The starting design is a nanobody modelled against a DUF3077 domain-containing protein from Pseudomonas. It sits on a largely helical surface and a neighbouring loop.

Target: MPDSCPNYLAKMLPSLNPAEAAELVPSVGALKALGLEDNSQFTAALYLMEMLKATTEAELDMHMNQGKGFAEGLSCAKQISSSMCVSLCDLFDEAAQRGRLRIAA

Starting nanobody: EVQLLESGGGLVQPGGSLRLSCAASGRSLSNSIMAWFRQAPGKERELVSEISFLGSTRYADSVKGRFTISRDNSKNTLYLQMNSLKPEDTAVYYCNALVGEDGDAVDYWGQGTLVTVSS

Modelled complex:
């Protein structure tokens, strides 16, 4: 039985309201599907949380790039493949697109 | 396995201050979200404040401007400085850490420390 994305988010982000949790559901689902090592998966989720809390595009982009830097660091240390690194960076790009819609509204 | 040990609770008069501490052991919590919750008699447990692994903070509206959360990762310790205390702040205060474990996120809780604000 797969974990529910809302339950996973509620455990990770105790201050999230329902709208914030709904914005993250696609990203956390995609993240869990990548099959990263536990600490790496959790750390990536922490960066997604920082992006969710961003109130300006500058903050959002900063946290997106922190997450991408983390992915590149894992690849450099040979903890993930090049294709996994691309997938993780794409995940952060997609999360940033959702965040831009929220900030522009 | 993580153990959280709160301290610093006690009896204080309105307008007073207390500093709560939560010492963590068993693993480093530098890659965690840490928080203080409280539960007053007859009420549900509520979030008081949280601090991210990057140091960003959130506060409940009822404590904003009076309470300050901080963390010292070198000491594996979370703090809550509580100023301008009111009778409404009377509660058991709990330390919480959210960590990655077993492919998911796991909450660890302390036993709680009682804060009583009474004239």
């Amino acid at each position: 039985m797969p974990d529910s994305c809302p339950n996973y988010l509620a455990k990770m982000l105790p201050s999230l309201n329902p709208a914030e949790a709904a914005e993250l559901v696609p990203s956390v689902g995609a993240l869990k599907a990548l099959g990263l090592e536990d600490n790496s998966q959790f750390t990536a989720a922490l960066y997604l949380m920082e992006m969710l809390k961003a109130t300006t595009e500058a903050e959002l982009d900063m946290h997106m790039n922190q997450g991408k830097g983390f992915a590149e660091g894992l690849s450099c240390a040979k903890q993930i493949s090049s294709s996994m690194c691309v997938s993780l960076c794409d995940l952060f790009d997609e999360a940033a697109q959702r965040g831009r819609l929220r900030i522009a509204a | 396995e993580v153990q959280l040990l709160e301290s610093g609770g006690g009896l204080v008069q309105p307008g007073g201050s207390l500093r709560l501490s939560c010492a963590a052991s068993g693993r480093s919590l530098s890659n965690s979200i840490m928080a203080w919750f409280r539960q007053a008699p007859g009420k549900e447990r509520e979030l008081v404040s949280e601090i991210s692994f990057l140091g960003s903070t959130r506060y409940a509206d009822s404590v904003k401007g009076r309470f300050t959360i901080s963390r010292d990762n070198s000491k594996n310790t979370l703090y809550l400085q509580m100023n301008s205390l009111k009778p409404e702040d009377t509660a058991v205060y709990y330390c919480n850490a959210l960590v990655g474990e077993d492919g998911d996120a796991v909450d660890y809780w302390g036993q709680g420390t009682l804060v009583t604000v009474s004239s």

Numbering is sequential along each chain, not by an antibody scheme. The nanobody's CDR2 lays Phe53 and Leu54 over target Leu46 and Tyr47, with polar bonds to target Ser15, Glu20, Glu50 and Lys53. CDR1 touches target Thr43 and Leu46, while CDR3 reaches target Tyr8, Met12, Asp38 and Phe42. All structures and binding effects here are computed, not measured. Each mutant is built on the baseline, the best design so far.

Does F53T+L98F+V99P render the nanobody less effective at binding the target?

Prediction: Yes, less effective, with no reliable pose. Threonine replaces the CDR2 ring resting on target Leu46 and Tyr47. In CDR3, phenylalanine adds bulk beside target Lys11 and Met12, and proline constrains the backbone near target Phe42. Any of these could be responsible.

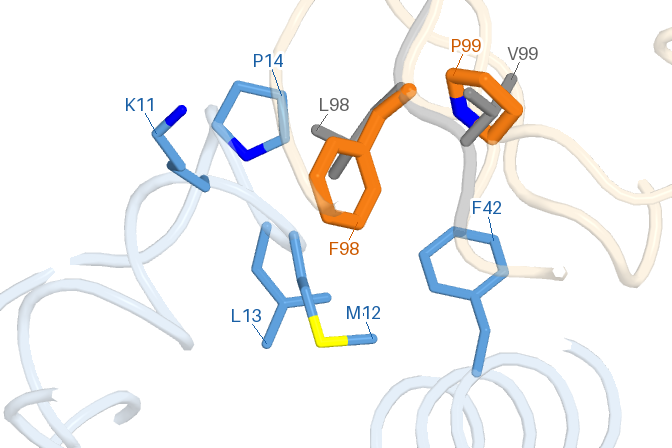
L98F and V99P overlaid on the earlier pose near target Lys11, Met12 and Phe42, with old side chains gray, new ones orange and target residues blue. These views use one predicted model apiece and draw its polar contacts as dashes; the discussion ignores those that don't recur across predictions.

Is I33D+D102N+A105G likely to make the nanobody stickier?

Prediction: Yes, likely stickier. Individually, the changes look unpromising: CDR1 position 33 trades packing on target Leu46 for a like charge near target Glu50, CDR3 position 105 loses its packing on target Tyr8 and Phe42, and position 102 still only grazes target Asp38. But the pose shifts, bringing nanobody Leu98 onto target Phe42 and pairing nanobody Arg58 with target Glu59, at the cost of some CDR2 hydrogen bonds. That reseating may explain the gain. All three substitutions enter the baseline.

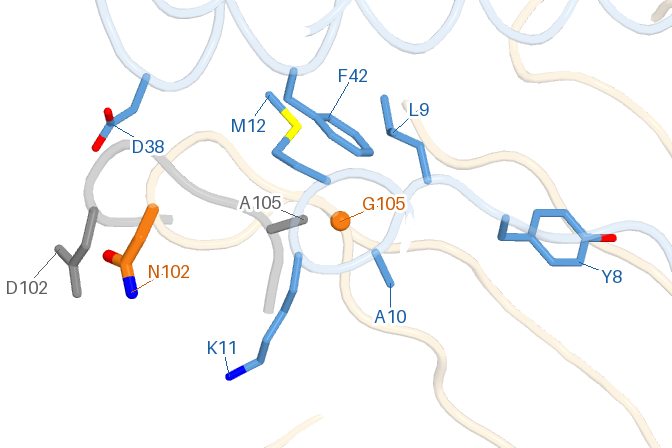
A105G and D102N near target Tyr8, Asp38 and Phe42.

Does the S52D+L54Y+D104N mutant bind more tightly than the baseline?

Prediction: No, far less tightly, and its placement is uncertain. In CDR2, Asp52 would put a negative charge near target Glu50, and Tyr54 would crowd leucine's place on target Tyr47. Either is a plausible cause, though the CDR3 change near target Phe42 cannot be excluded.

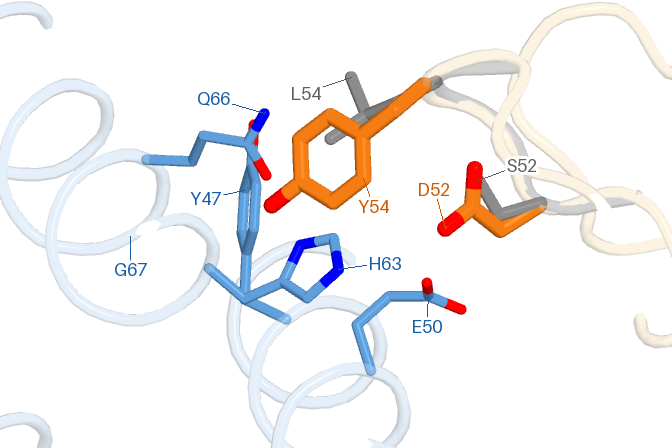
L54Y and S52D overlaid on the earlier pose near target Tyr47 and Glu50.

Does N31D+G103L make binding less effective?

Prediction: Yes, much less, leaving no dependable pose. In the baseline, CDR1's Asn31 hydrogen-bonds to target Thr43, and the backbone of CDR3's Gly103 to target Gln41. Aspartate lacks asparagine's side-chain donor, and leucine may not fit where glycine does.

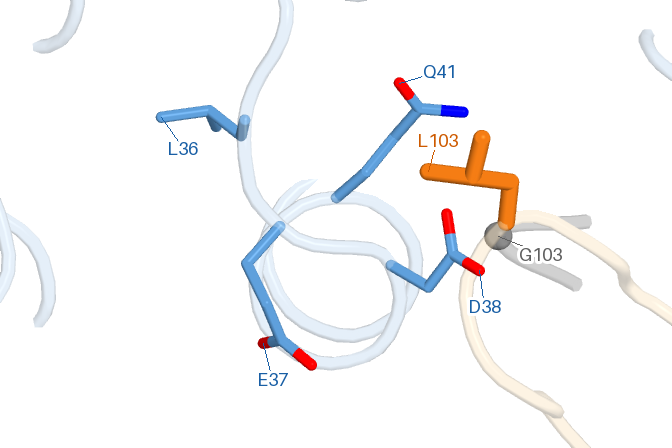
G103L overlaid on the earlier pose near target Asp38 and Gln41.

Is F53A+D104Y likely to give a stickier nanobody?

Prediction: No, likely far less sticky, with no settled pose. Alanine removes the ring covering target Leu46 and Tyr47, while tyrosine adds bulk where the nanobody's Asp104 only brushes target Phe42. Lost hydrophobic packing is a reasonable suspect.

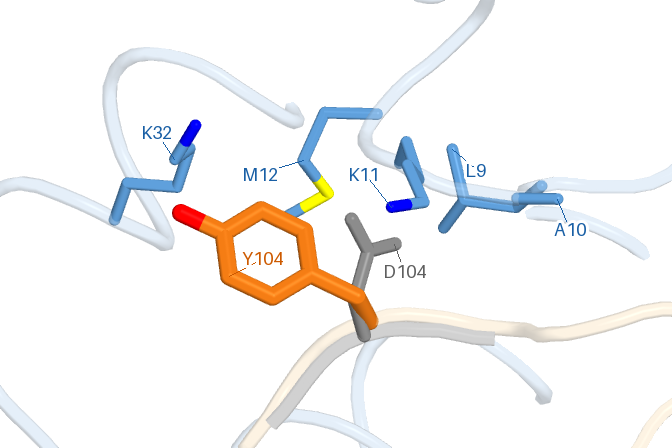
D104Y overlaid on the earlier pose near target Lys11, Met12 and Lys32.

Does the S56T+D107Y mutant hold the target more tightly?

Prediction: Yes, more tightly. In CDR2, Thr56 hydrogen-bonds to target Glu50, which serine was only grazing, and Ser52 regains its own bond to that carboxylate. In CDR3, Tyr107 packs against target Met12 and Leu13, where aspartate had no lasting contact. Either substitution could supply the gain, and both are kept.

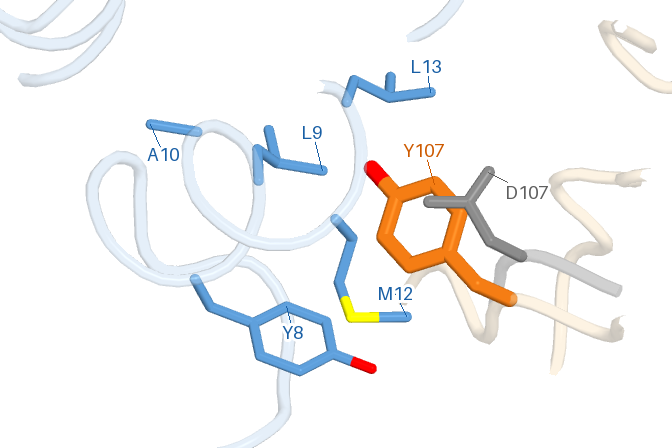
D107Y beside target Met12 and Leu13.

Does G105Y render the nanobody less effective at binding?

Prediction: Yes, less effective. Glycine at this CDR3 position hardly meets the target, whereas tyrosine packs against target Tyr8, Met12, Phe42 and Ala45. The nanobody also gains packing on target Ser15 and Lys53, while its Arg58 loses the salt bridge to target Glu59. These contacts do not readily explain the decline, so Gly105 stays despite touching less.

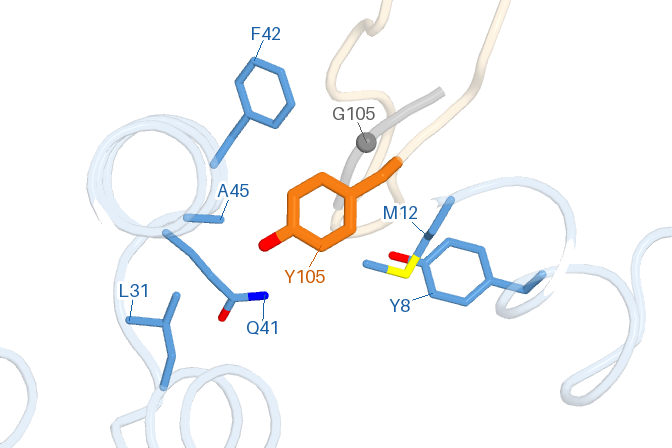
G105Y among target Tyr8, Met12, Phe42 and Ala45.

Is Y107S likely to make the nanobody stickier?

Prediction: Yes, likely stickier. Serine exchanges the ring's packing on target Met12 and Leu13 for a hydrogen bond to the Met12 backbone. Meanwhile, nanobody Arg58 releases target Glu59 and the Lys53 backbone to bond with target Glu20 and the Ser15 backbone, and nanobody Glu50 packs on target Lys53. A small hydroxyl side chain may let the whole interface settle better. Ser107 joins the baseline.

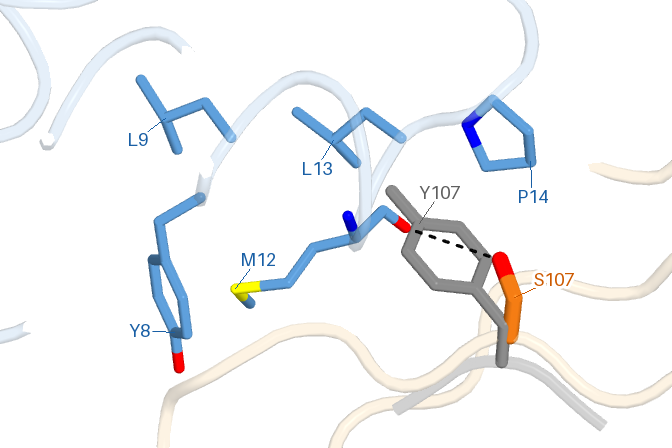
Y107S beside target Met12, Leu13 and Pro14.

Does the L54A+T56Y mutant bind more tightly than the baseline?

Prediction: No, far less tightly, and no convincing pose emerges. Alanine is probably too short to reproduce leucine's packing on target Tyr47 and Glu50. Tyrosine holds its hydroxyl much farther out than threonine, probably forfeiting the hydrogen bond to target Glu50.

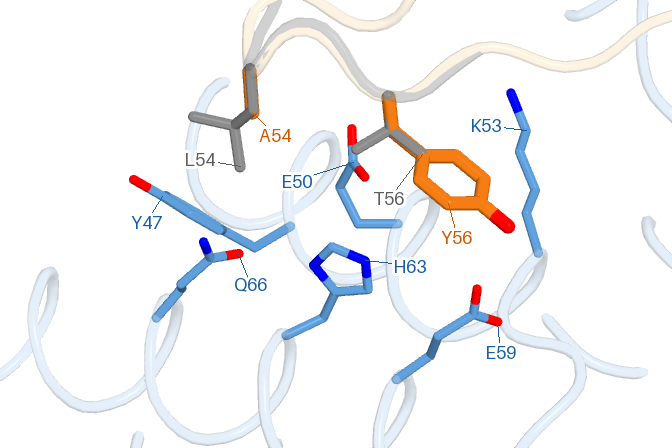
L54A and T56Y overlaid on the earlier pose near target Tyr47 and Glu50.

Does E50Y+R58N leave the nanobody less effective at binding?

Prediction: Yes, far less, with its position unresolved. In CDR2, Glu50 forms a salt bridge with target Lys53, Arg58 forms one with target Glu20, and both hydrogen-bond to target Ser15. Neutral replacements remove both charge pairs, which plausibly explains the loss.

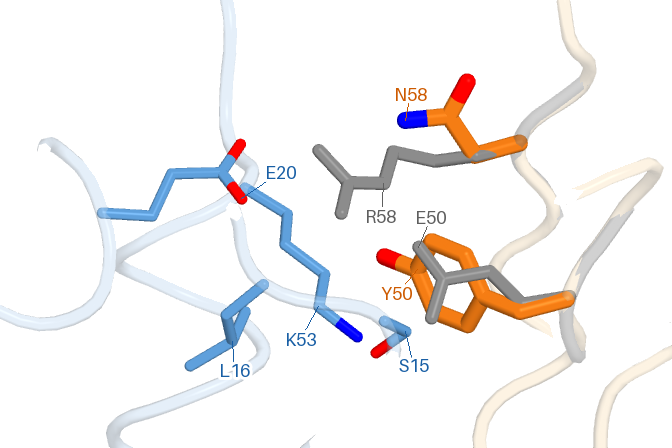
R58N and E50Y overlaid on the earlier pose near target Ser15, Glu20 and Lys53.

Is G103A likely to make the nanobody stickier?

Prediction: No, likely much less sticky. One added methyl group leaves no trustworthy pose. Together with the leucine mutant, this suggests that the backbone bond to target Gln41 needs either a close approach or a loop shape that glycine permits.

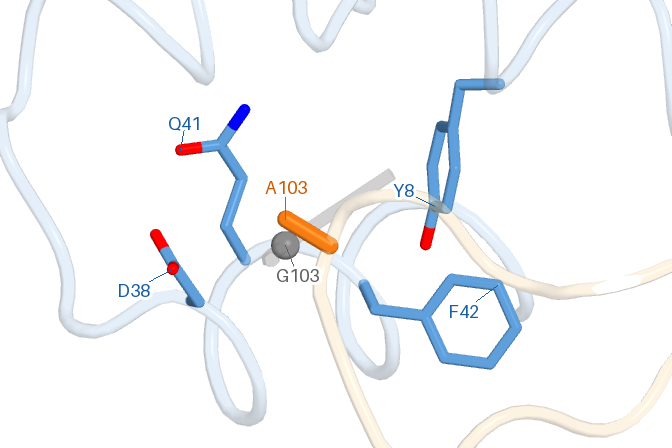
G103A near target Asp38, Gln41 and Phe42.

Does the L54D mutant grip the target more tightly?

Prediction: No, far less tightly, without a reliable pose. Leucine offers a nonpolar surface to target Tyr47 and Glu50. Aspartate probably both loses that packing and repels the glutamate.

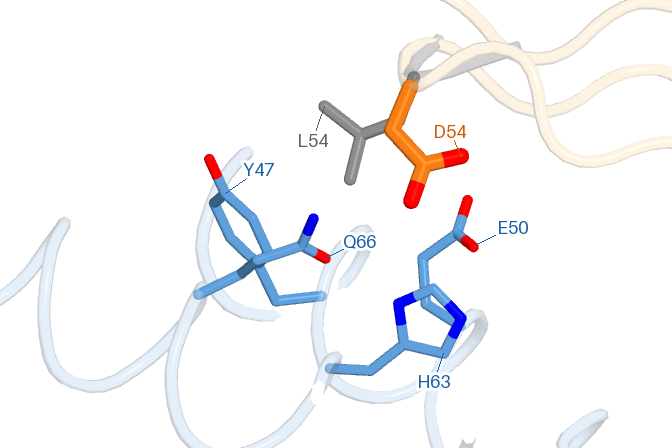
L54D overlaid on the earlier pose near target Tyr47 and Glu50.

Does F53L+G100A render binding less effective?

Prediction: Yes, much less, and the pose is uncertain. Leucine stays hydrophobic but lacks the flat ring that meets target Leu46 and Tyr47. Alanine may also restrict CDR3 where Gly100 skims target Phe42, so the cause is unresolved.

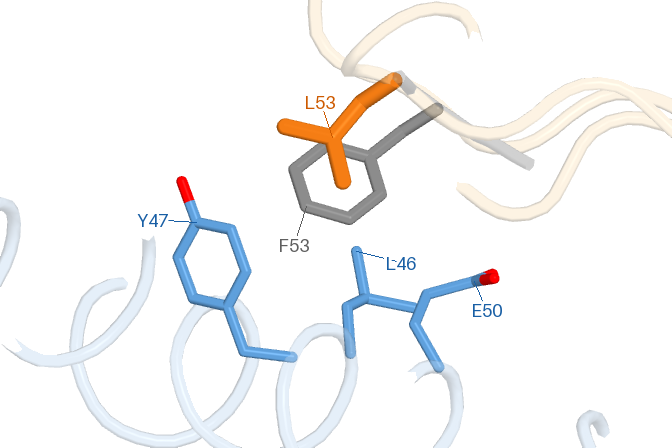
F53L beside target Leu46 and Tyr47.

Is F53L+S107D likely to give a stickier nanobody?

Prediction: No, likely far less sticky, again with no settled pose. Besides the lost ring, aspartate removes the hydroxyl that bonds to target Met12's backbone. Every mutant lacking nanobody Phe53 fares worse, which suggests the ring matters, although it is never changed alone.

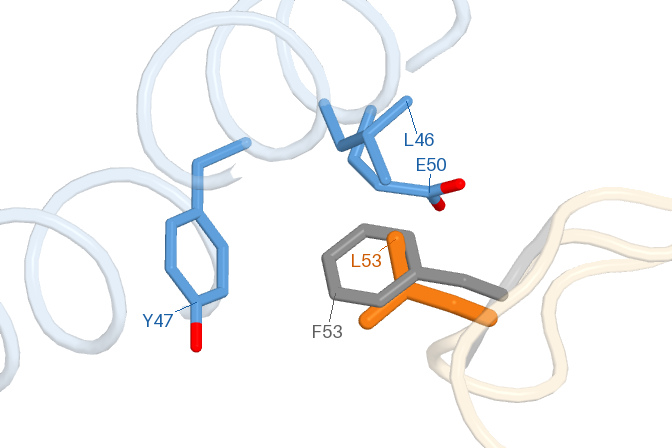
F53L near target Leu46, Tyr47 and Glu50.

Does the E50P mutant bind more tightly than the baseline?

Prediction: No, far less tightly, with no dependable placement. Like tyrosine, proline cannot keep the nanobody's salt bridge to target Lys53. It also gives up the hydrogen bond to target Ser15 and may distort the strand leading into the CDR2 loop.

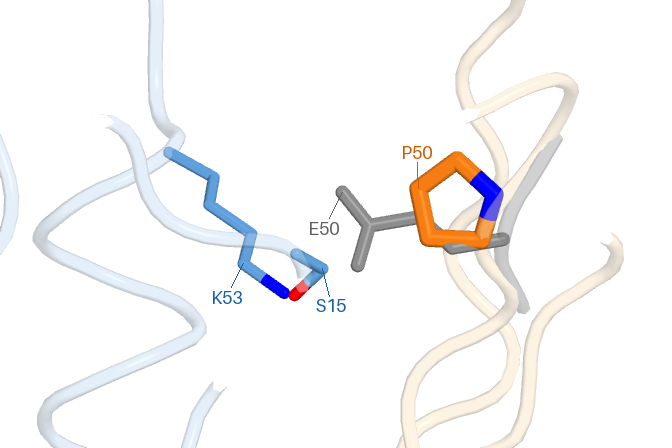
E50P overlaid on the earlier pose near target Ser15 and Lys53.

Does L54M+G100Q make the nanobody less effective at binding?

Prediction: Yes, far less. In CDR3, Gln100 gains packing on target Asp38 and Phe42 and a hydrogen bond to target Asn39. In CDR2, however, Met54 only grazes target Tyr47 and Gln66, while Ser52 and Thr56 lose their bonds to target Glu50. Nanobody Arg58 leaves target Ser15 and pairs with target Glu50 and Glu59. The CDR2 disruption seems to outweigh the additions, whichever substitution causes it.

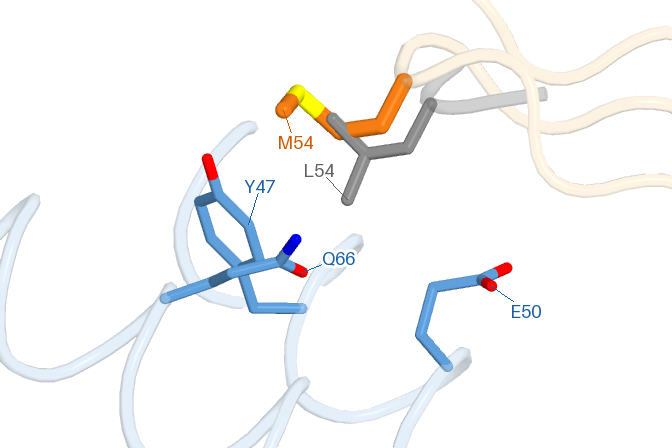
L54M near target Tyr47, Glu50 and Gln66.

The best design overall is I33D+S56T+D102N+A105G+D107S. It has a confidently modelled interface and is predicted to bind far better than the start.

Final nanobody: EVQLLESGGGLVQPGGSLRLSCAASGRSLSNSDMAWFRQAPGKERELVSEISFLGTTRYADSVKGRFTISRDNSKNTLYLQMNSLKPEDTAVYYCNALVGENGDGVSYWGQGTLVTVSS

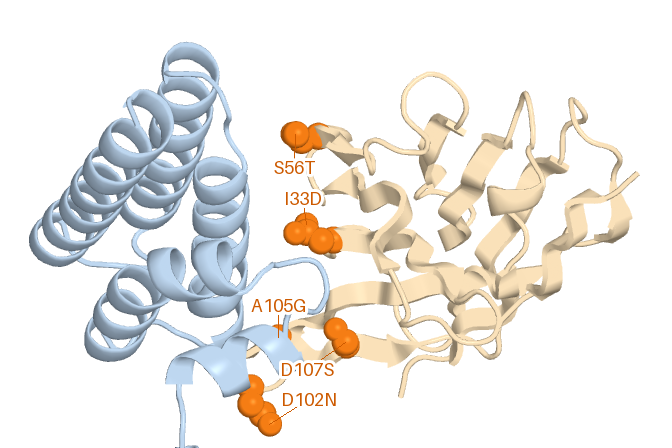
The final complex, with the target pale blue, the nanobody pale orange and side chains that differ from the start as orange spheres.

For this target, the predictions favor a CDR2 with a hydrophobic centre and polar edges. Nanobody Phe53 and Leu54 cover target Leu46 and Tyr47, the small hydroxyl side chains of Ser52 and Thr56 bond to target Glu50, and nanobody Glu50 and Arg58 pair with target Lys53 and Glu20. In CDR1, Asn31 bonds to target Thr43.

In CDR3, they favor hydrophobic Leu98 against target Leu13, Phe42 and Met49, and otherwise mostly small residues: glycine at 103 and 105, and serine at 107 for the target's Met12 backbone. Nanobody Asp104 adds a salt bridge to target Lys32. The predictions argue against a side chain at 103, a negative charge at 54, losing the ring at 53 or the acid at 50, and placing tyrosine at 105 or 107 merely to gain contact.